We start with a nanobody of 119 residues that has yet to settle anywhere convincing on its target, a periplasmic protein involved in polysaccharide export. With its placement so uncertain, we cannot say which residues touch. Every structure and every change in binding here is computed, and none is measured at the bench.

Here is the target: MTRIVEDEVPGDGHEWRYYRKRPVVIQAAKVRQRVEVETREGTVVAEPGDYLLIGVEGEVYPCDADIFEKTYDRVVRS

And here is the starting binder: QVQLQESGGGLVQAGGSLRLSCAASGILLSENLLAWYRQTPGKQRERIAIITKIGTKIYVDSVKGRFTISRDDAKNTMYLQMNSLIPEDTAVYYCNLDRLRGGDAEEFWGRGTQVTVSS

The predicted pose of the binder on its target:
């Protein structure tokens, strides 16, 4: 008998709950030219106009400028 | 009390190499975002190399391929290996640490070490 694993059946086999993400501070820069960053998990690419982000766990990833500017505020270093 | 102390600067001929060290006390380098900056007189400090908590390295174009940032967690020390030096690399080099916490950011600086590259 084959069972459908709960996380493989969108919507129907799941118990949906609301969560609030804990706030974090990250570093980011808007890149002016294509940037390639070598990571242990592979090469990350940021295109001109995107932001390159450094997460709290040290992960590096790109983000579209429109998305970044809607979801982040600049903070002051202490 | 957090302290960062750079060493390894000096005078070197063009084409030569230097290795800068940044020893830390009062904070673990392995848990934080680390960087090297440099500054020439009359200009703003420039972040030239970053190493993240998980070891990802990012460089500005002017040093990429010539400089290598690294970290020795057992010694709580960060390094900058500087190869193929040119006179334009002459600057004061600073060790920098950014401690990021939920909703807050805190940075620490060393006092700097002079690197002078002669032609």
């Amino acid at each position: 008998m084959t069972r459908i694993v709960e996380d493989e059946v969108p919507g129907d086999g799941h118990e949906w709950r609301y969560y609030r993400k804990r706030p974090v501070v990250i570093q980011a820069a808007k890149v002016r030219q294509r940037v390639e960053v070598e990571t242990r998990e592979g090469t990350v690419v940021a295109e001109p106009g995107d932001y390159l982000l450094i997460g709290v766990e040290g992960e590096v990833y790109p983000c579209d400028a429109d998305i970044f500017e809607k979801t982040y505020d600049r903070v002051v270093r202490s | 009390q957090v302290q960062l102390q750079e060493s390894g600067g000096g005078l070197v001929q063009a084409g030569g190499s230097l290795r800068l060290s940044c020893a830390a006390s009062g904070i673990l380098l392995s848990e934080n975002l680390l960087a090297w900056y440099r500054q020439t007189p009359g200009k703003q400090r420039e972040r030239i190399a970053i190493i993240t908590k998980i070891g990802t390295k990012i460089y500005v174009d002017s040093v990429k391929g010539r400089f290598t940032i690294s970290r020795d967690d057992a010694k709580n020390t960060m390094y900058l290996q500087m190869n193929s030096l040119i006179p334009e690399d002459t600057a004061v080099y600073y060790c920098n640490l950014d401690r990021l916490r939920g909703g807050d950011a805190e940075e620490f600086w060393g006092r700097g070490t002079q690197v002078t590259v002669s032609s």

We number residues sequentially along each chain, without an antibody numbering scheme. Each variant is built on the best design so far, the incumbent, and compared with it.

## Variant 1: L33K

We begin in the binder's CDR1 loop, where Leu33 has no partner we can trust. L33K, placed in the incumbent, shifts predicted binding unfavorably. The pose stays uncertain, so we can only suspect that a charge suits this spot less than a hydrocarbon does.

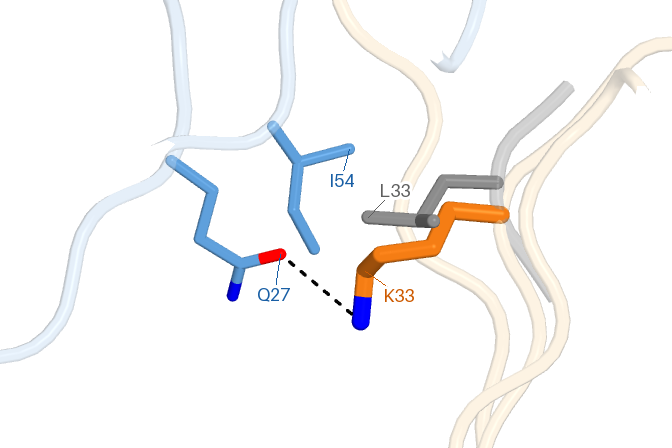
L33K, with the old side chain in gray, the new one in orange, and target residues Gln27 and Ile54 in blue. The close-ups each come from a single predicted structure, whose polar contacts are dashed; the discussion ignores those that don't recur across predictions.

## Variant 2: G103K

G103K gives a long, positive side chain to Gly103 in CDR3, whose contacts are unknown. The predicted affinity, set against the incumbent, comes out about even. Lysine brings no dependable placement, and we keep glycine.

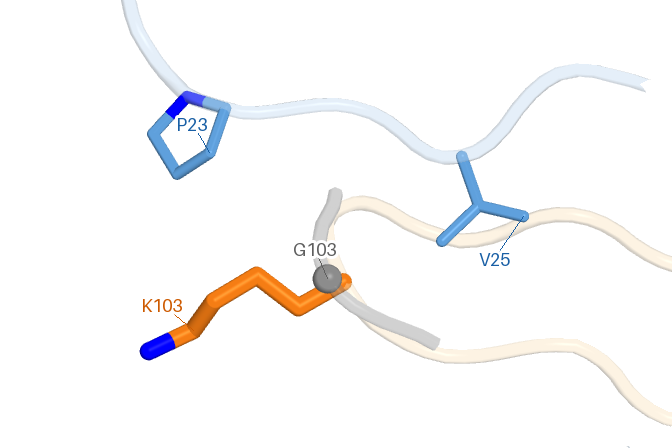
G103K, shown with target Pro23 and Val25.

## Variant 3: I50F

In CDR2, Ile50, also without an established partner, becomes aromatic. I50F may render the binder less potent at binding the target, according to the prediction. Perhaps the ring is too bulky, but we have no reliable pose in which to check.

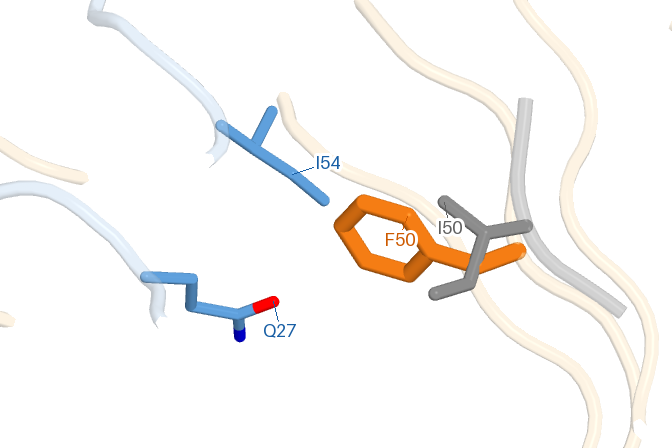
I50F, shown with target Gln27 and Ile54.

## Variant 4: T52L, D98N, L100Y

Now we combine T52L in CDR2 with D98N and L100Y in CDR3, all at positions with undefined contacts. This variant is expected to lose affinity. It removes a hydroxyl at one site and a charge at another, and adds a ring at the third. The binder remains unplaced, and we cannot separate these effects.

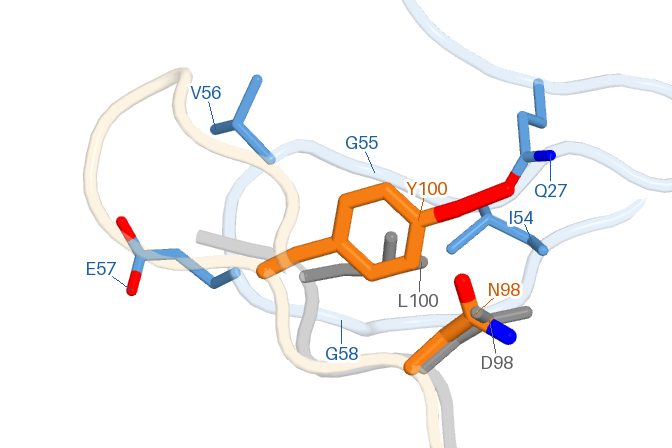
L100Y and D98N, with the old binder laid onto the new pose, beside target Gln27 and Ile54 through Gly58.

## Variant 5: D98S, L100H, A105Y

D98S, L100H and A105Y all fall in CDR3, where the old side chains have no known partners. The computed binding call is a loss. We have again altered binder Asp98 and Leu100 together, but no credible interface emerges to tell us whether either is responsible.

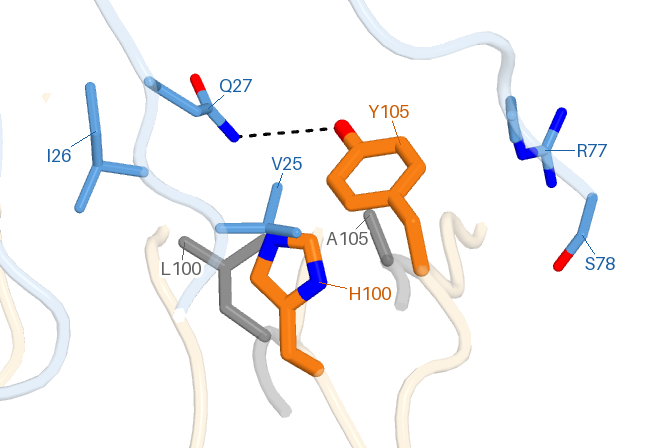
L100H and A105Y, with target Val25, Ile26, Gln27, Arg77 and Ser78.

## Variant 6: T52D, E106L

T52D adds a negative charge to CDR2, while E106L removes one from CDR3. Neither original residue has contacts we can assign. Together they move modelled binding in an unfavorable direction, and the pose is too doubtful to say why.

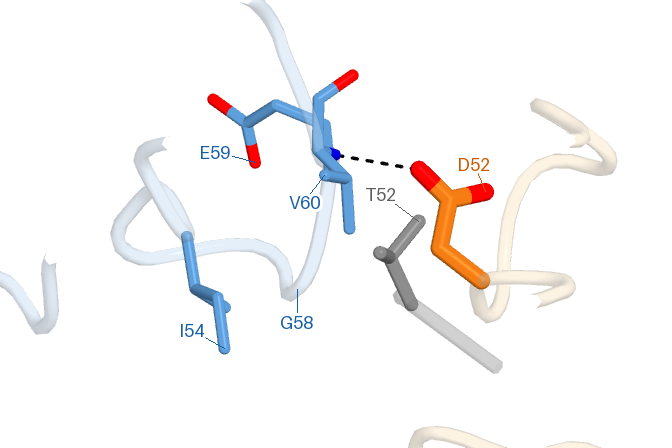
T52D, with target Ile54, Gly58, Glu59 and Val60.

## Variant 7: L100P

L100P constrains the CDR3 backbone at Leu100, whose neighbors on the target are unresolved. Predicted affinity comes out roughly level with the incumbent's. Proline appears tolerated in this unsettled complex, but it does not anchor the binder, and leucine stays.

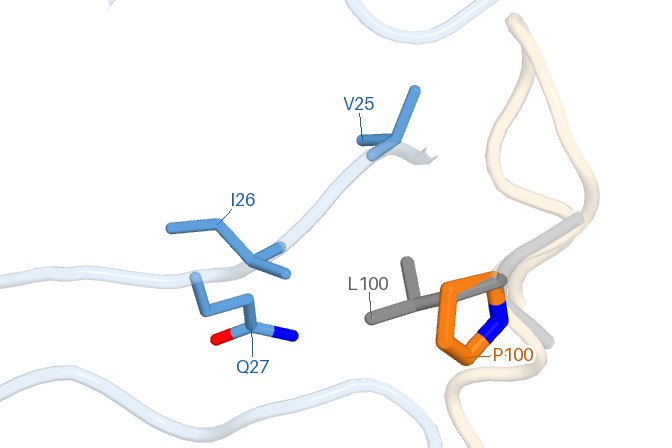
L100P, with target Val25, Ile26 and Gln27.

## Variant 8: T56L

Back in CDR2, Thr56 has no assigned contact. T56L may leave the binder less potent in predicted binding. Placement is still ambiguous, though the chemistry offers a guess: threonine branches right beside the backbone, leucine one carbon farther out, and that shape could matter.

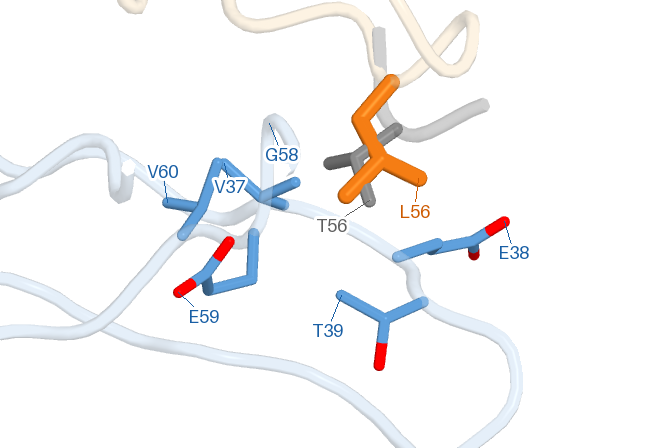
T56L, with target Val37 through Thr39 and Gly58 through Val60.

## Variant 9: I54T

I54T makes the binder's Ile54, a CDR2 residue with no clear partner, smaller and more polar. The variant is predicted to lose affinity. Reduced hydrophobic surface is a possible reason, although there are no trustworthy contacts to support it.

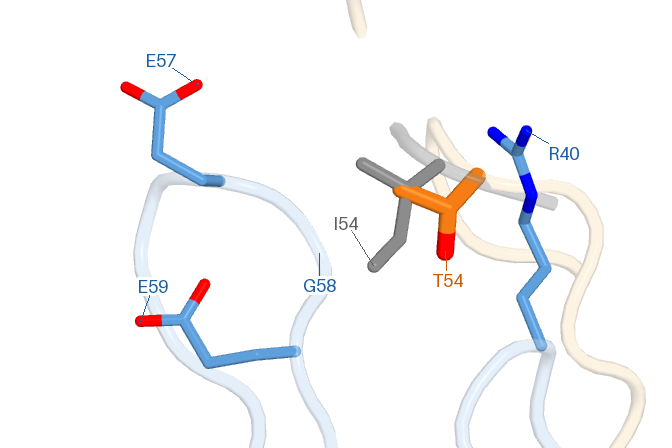
I54T, with target Arg40, Glu57, Gly58 and Glu59.

## Variant 10: G103I

We return to binder Gly103, still without a known partner, and try G103I. The computed binding call is a gain, and this becomes the incumbent.

We now have a pose worth reading, in which Ile103 rests against Pro23 in a target loop. Proline's ring offers a nonpolar surface, which may be why isoleucine helps where the flexible, charged lysine makes little difference.

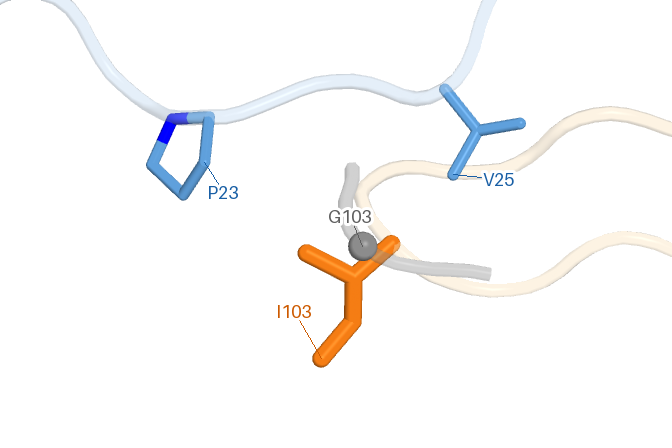
G103I, with target Pro23 and Val25.

## Variant 11: A105I

Two residues along CDR3, Ala105 only grazes target Val25 and Ser78. A105I, placed in the incumbent, shifts predicted binding favorably, and we carry it forward.

Ile105 packs against target Val25 and Val75. These loop residues are far apart in sequence, and the larger hydrophobic side chain seems to bridge them across a space that alanine cannot fill.

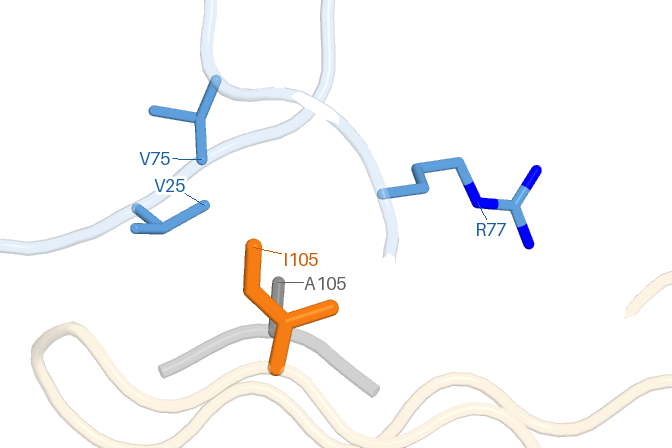
A105I, with target Val25, Val75 and Arg77.

## Variant 12: I54L, I103F, I105N

Here we make I54L, I103F and I105N together. Binder Ile54 lies against target Arg40, Gly58 and Glu59, and its backbone hydrogen-bonds to that arginine. Binder Ile103 covers target Pro23, and Ile105 meets the two target valines. The variant's predicted affinity comes out behind.

Leu54 exchanges target Arg40 for Glu57, Phe103 keeps the proline, and Asn105 merely brushes target Val25 and Arg77. Elsewhere, binder Leu33 lets go of target Gln27 and Ile54, and binder Ile50 also leaves that isoleucine. The lost packing at position 105 is a plausible cause, but this variant cannot isolate it.

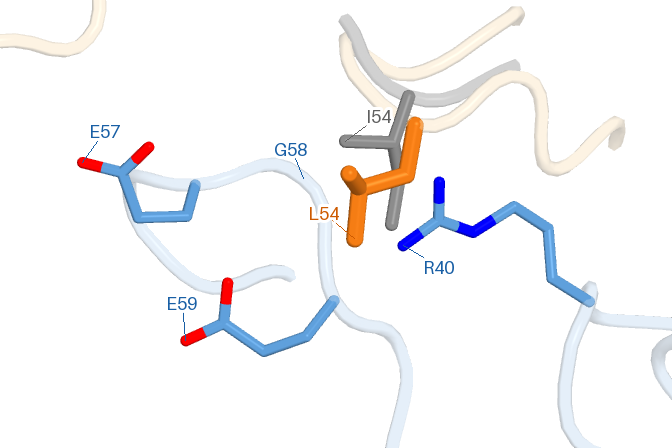
I54L, with target Arg40, Glu57, Gly58 and Glu59.

## Variant 13: I54L, G55E, T56I

I54L now comes with its CDR2 neighbors G55E and T56I. Beforehand, binder Ile54 contacts target Arg40, Gly58 and Glu59, Gly55 has no lasting partner, and Thr56 touches target Val60. The trio may render the binder more potent in predicted binding, and all three join the incumbent.

Leu54 lies along target Glu57, Gly58 and Glu59, while Glu55 scarcely reaches target Arg40. Ile56 spreads over target Thr39, Glu59 and Val60, and binder Ile105 picks up target Arg77. Isoleucine at 56 preserves threonine's branching while adding nonpolar surface, which could help, but the credit belongs to the group.

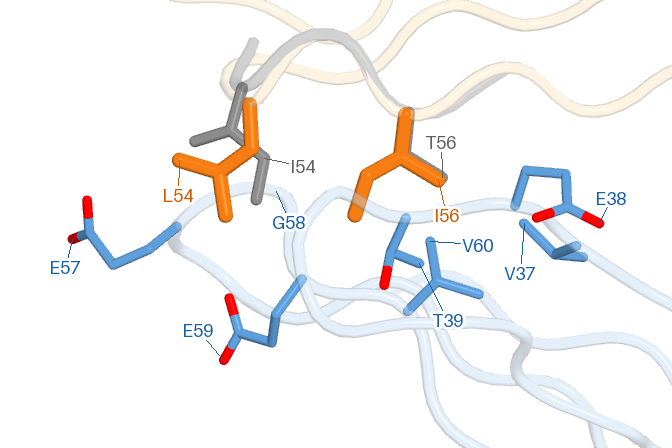
T56I and I54L, with target Val37 through Thr39 and Glu57 through Val60.

## Variant 14: I105N

Next comes I105N alone, replacing the side chain nestled among target Val25, Val75 and Arg77. The variant is expected to lose a great deal of affinity.

Asn105 keeps only the arginine. Binder Lys53 also loses its hydrogen bond to the backbone of target Val56, although binder Leu100 gains contact with that valine. A polar amide is probably a poor match for the hydrophobic patch, and this time we can attribute the loss to one substitution.

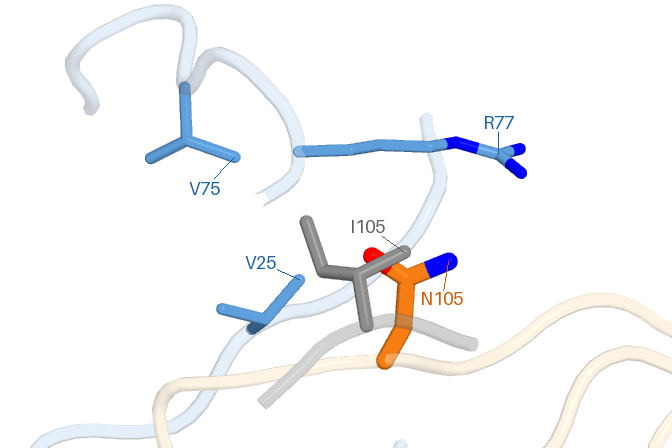
I105N, with target Val25, Val75 and Arg77.

## Variant 15: I56L, K57N, I105S

I56L, K57N and I105S alter two binder loops. Ile56 sits on target Thr39, Glu59 and Val60, Lys57 skims target Val37, and Ile105 holds target Val25, Val75 and Arg77. The computed binding call is a large loss.

The binder no longer has a dependable position. Serine may be too small and polar for the valine patch, and leucine may fit poorly at 56, but we cannot apportion the damage.

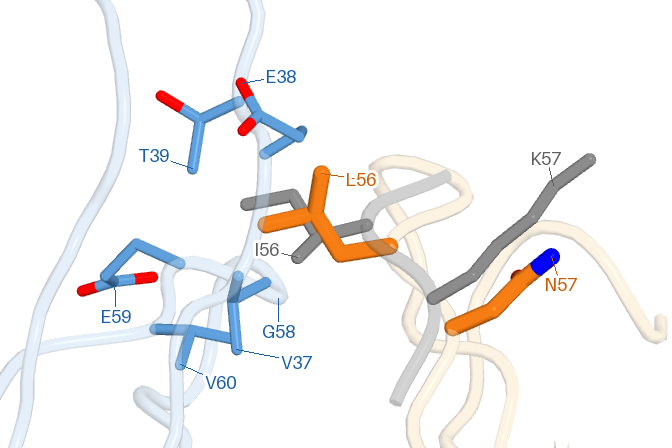
I56L and K57N, with target Val37 through Thr39 and Gly58 through Val60.

## Variant 16: L54A, I56L

L54A trims the side chain lying along target Glu57 through Glu59, while I56L reshapes the one on target Thr39, Glu59 and Val60. Placed in the incumbent, they shift predicted binding sharply for the worse.

No reliable pose survives, perhaps because two adjacent packing sites are disturbed at once. Notice that every variant with leucine at 56 has fallen behind, although alanine's share here is unknown.

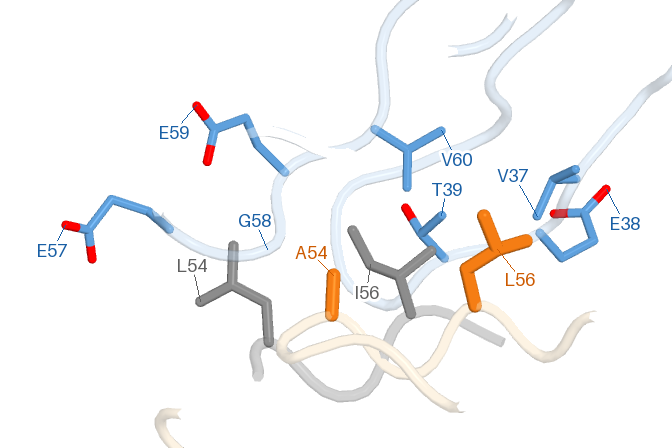
I56L and L54A, with target Val37 through Thr39 and Glu57 through Val60.

## Variant 17: G102D

Gly102 in CDR3 makes a backbone-to-backbone hydrogen bond with target Val25, and G102D gives it an acidic side chain. Predicted affinity comes out far behind the incumbent's.

The placement becomes uncertain again. Glycine probably permits a close approach or a backbone shape that aspartate cannot manage, though the charge could also contribute.

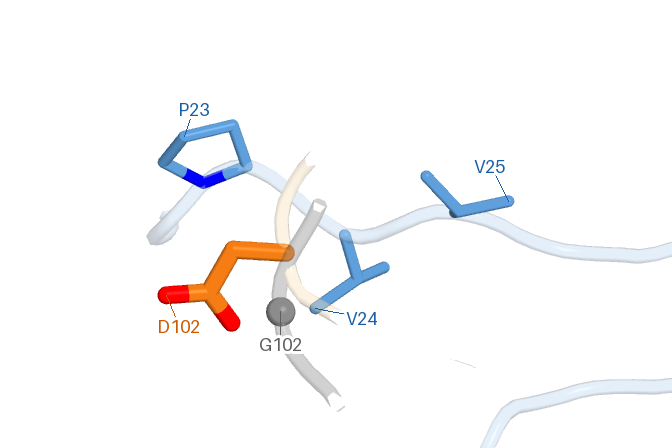
G102D, with target Pro23, Val24 and Val25.

## Variant 18: I50T, R101E

I50T shrinks a CDR2 residue that leans on target Ile54, and R101E reverses the charge of a CDR3 residue with no persistent target contact. The pair may make the binder more potent in predicted binding, and we keep both.

Thr50 hardly reaches target Ile54, which binder Ile58 now packs against. Glu101 finds no steady partner, and binder Asp61 loses a hydrogen bond to target Gln33. Repacking or the altered overall charge might help, but the contacts do not clearly explain the gain.

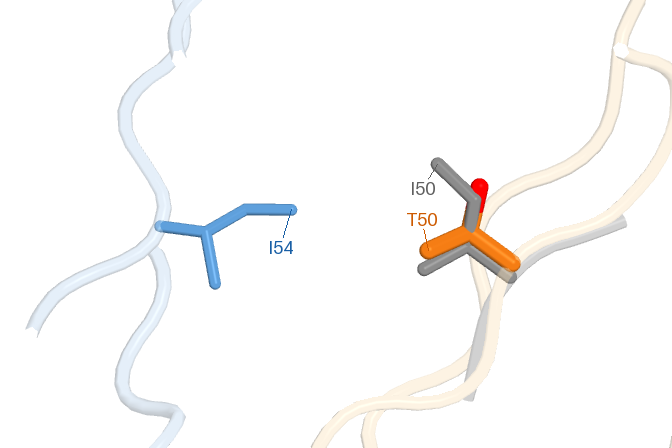
I50T, with target Ile54.

## What this target wants

That last variant is our best overall. It carries I50T, I54L, G55E, T56I, R101E, G103I and A105I, and its predicted binding is far better than the starting design's, with moderate confidence in the modelled interface.

Here is its sequence: QVQLQESGGGLVQAGGSLRLSCAASGILLSENLLAWYRQTPGKQRERIATITKLEIKIYVDSVKGRFTISRDDAKNTMYLQMNSLIPEDTAVYYCNLDRLEGIDIEEFWGRGTQVTVSS

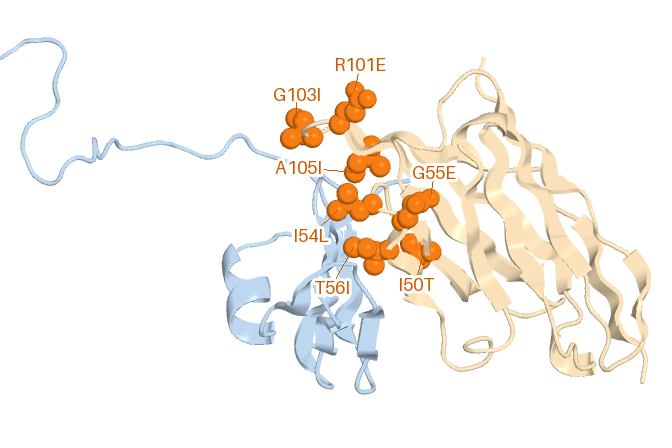
The whole final complex, with the target in pale blue, the binder in pale orange, and side chains that differ from the start as orange spheres.

So what do the predictions favor? First, they favor a CDR3 that brings hydrophobic side chains to the target's loops: isoleucine at 103 for target Pro23, and isoleucine at 105 for target Val25, Val75 and Arg77. Beside these, they favor glycine at 102, pairing its backbone with target Val25. These are our firmest lessons, because single substitutions support each one.

Second, they favor aliphatic CDR2 side chains across the target's strands and adjoining loops. Binder Leu54 and Ile56 cover the target stretch from Glu57 to Val60, while binder Ile58 meets target Val37, Leu52, Ile54 and Val60. The evidence is softer here, since the first two arrive together and the third is never varied.

Polar contacts complete the modelled interface. Binder Arg47 and Asp98 hydrogen-bond to target Gln27, and binder Thr52 to the backbone of target Gly58. Salt bridges join binder Lys53 to target Glu57, and binder Glu107 to target Arg77. None of these is tested alone.

As for what to avoid, the predictions disfavor aspartate at binder position 102 and small polar residues at 105. In the unsettled starting design, they also disfavor lysine at 33, phenylalanine at 50, threonine at 54 and leucine at 56. Extra hydrophobic bulk is therefore not enough: the favored binder puts nonpolar side chains of suitable shape on the target's nonpolar patches, and leaves room for the two backbones to meet.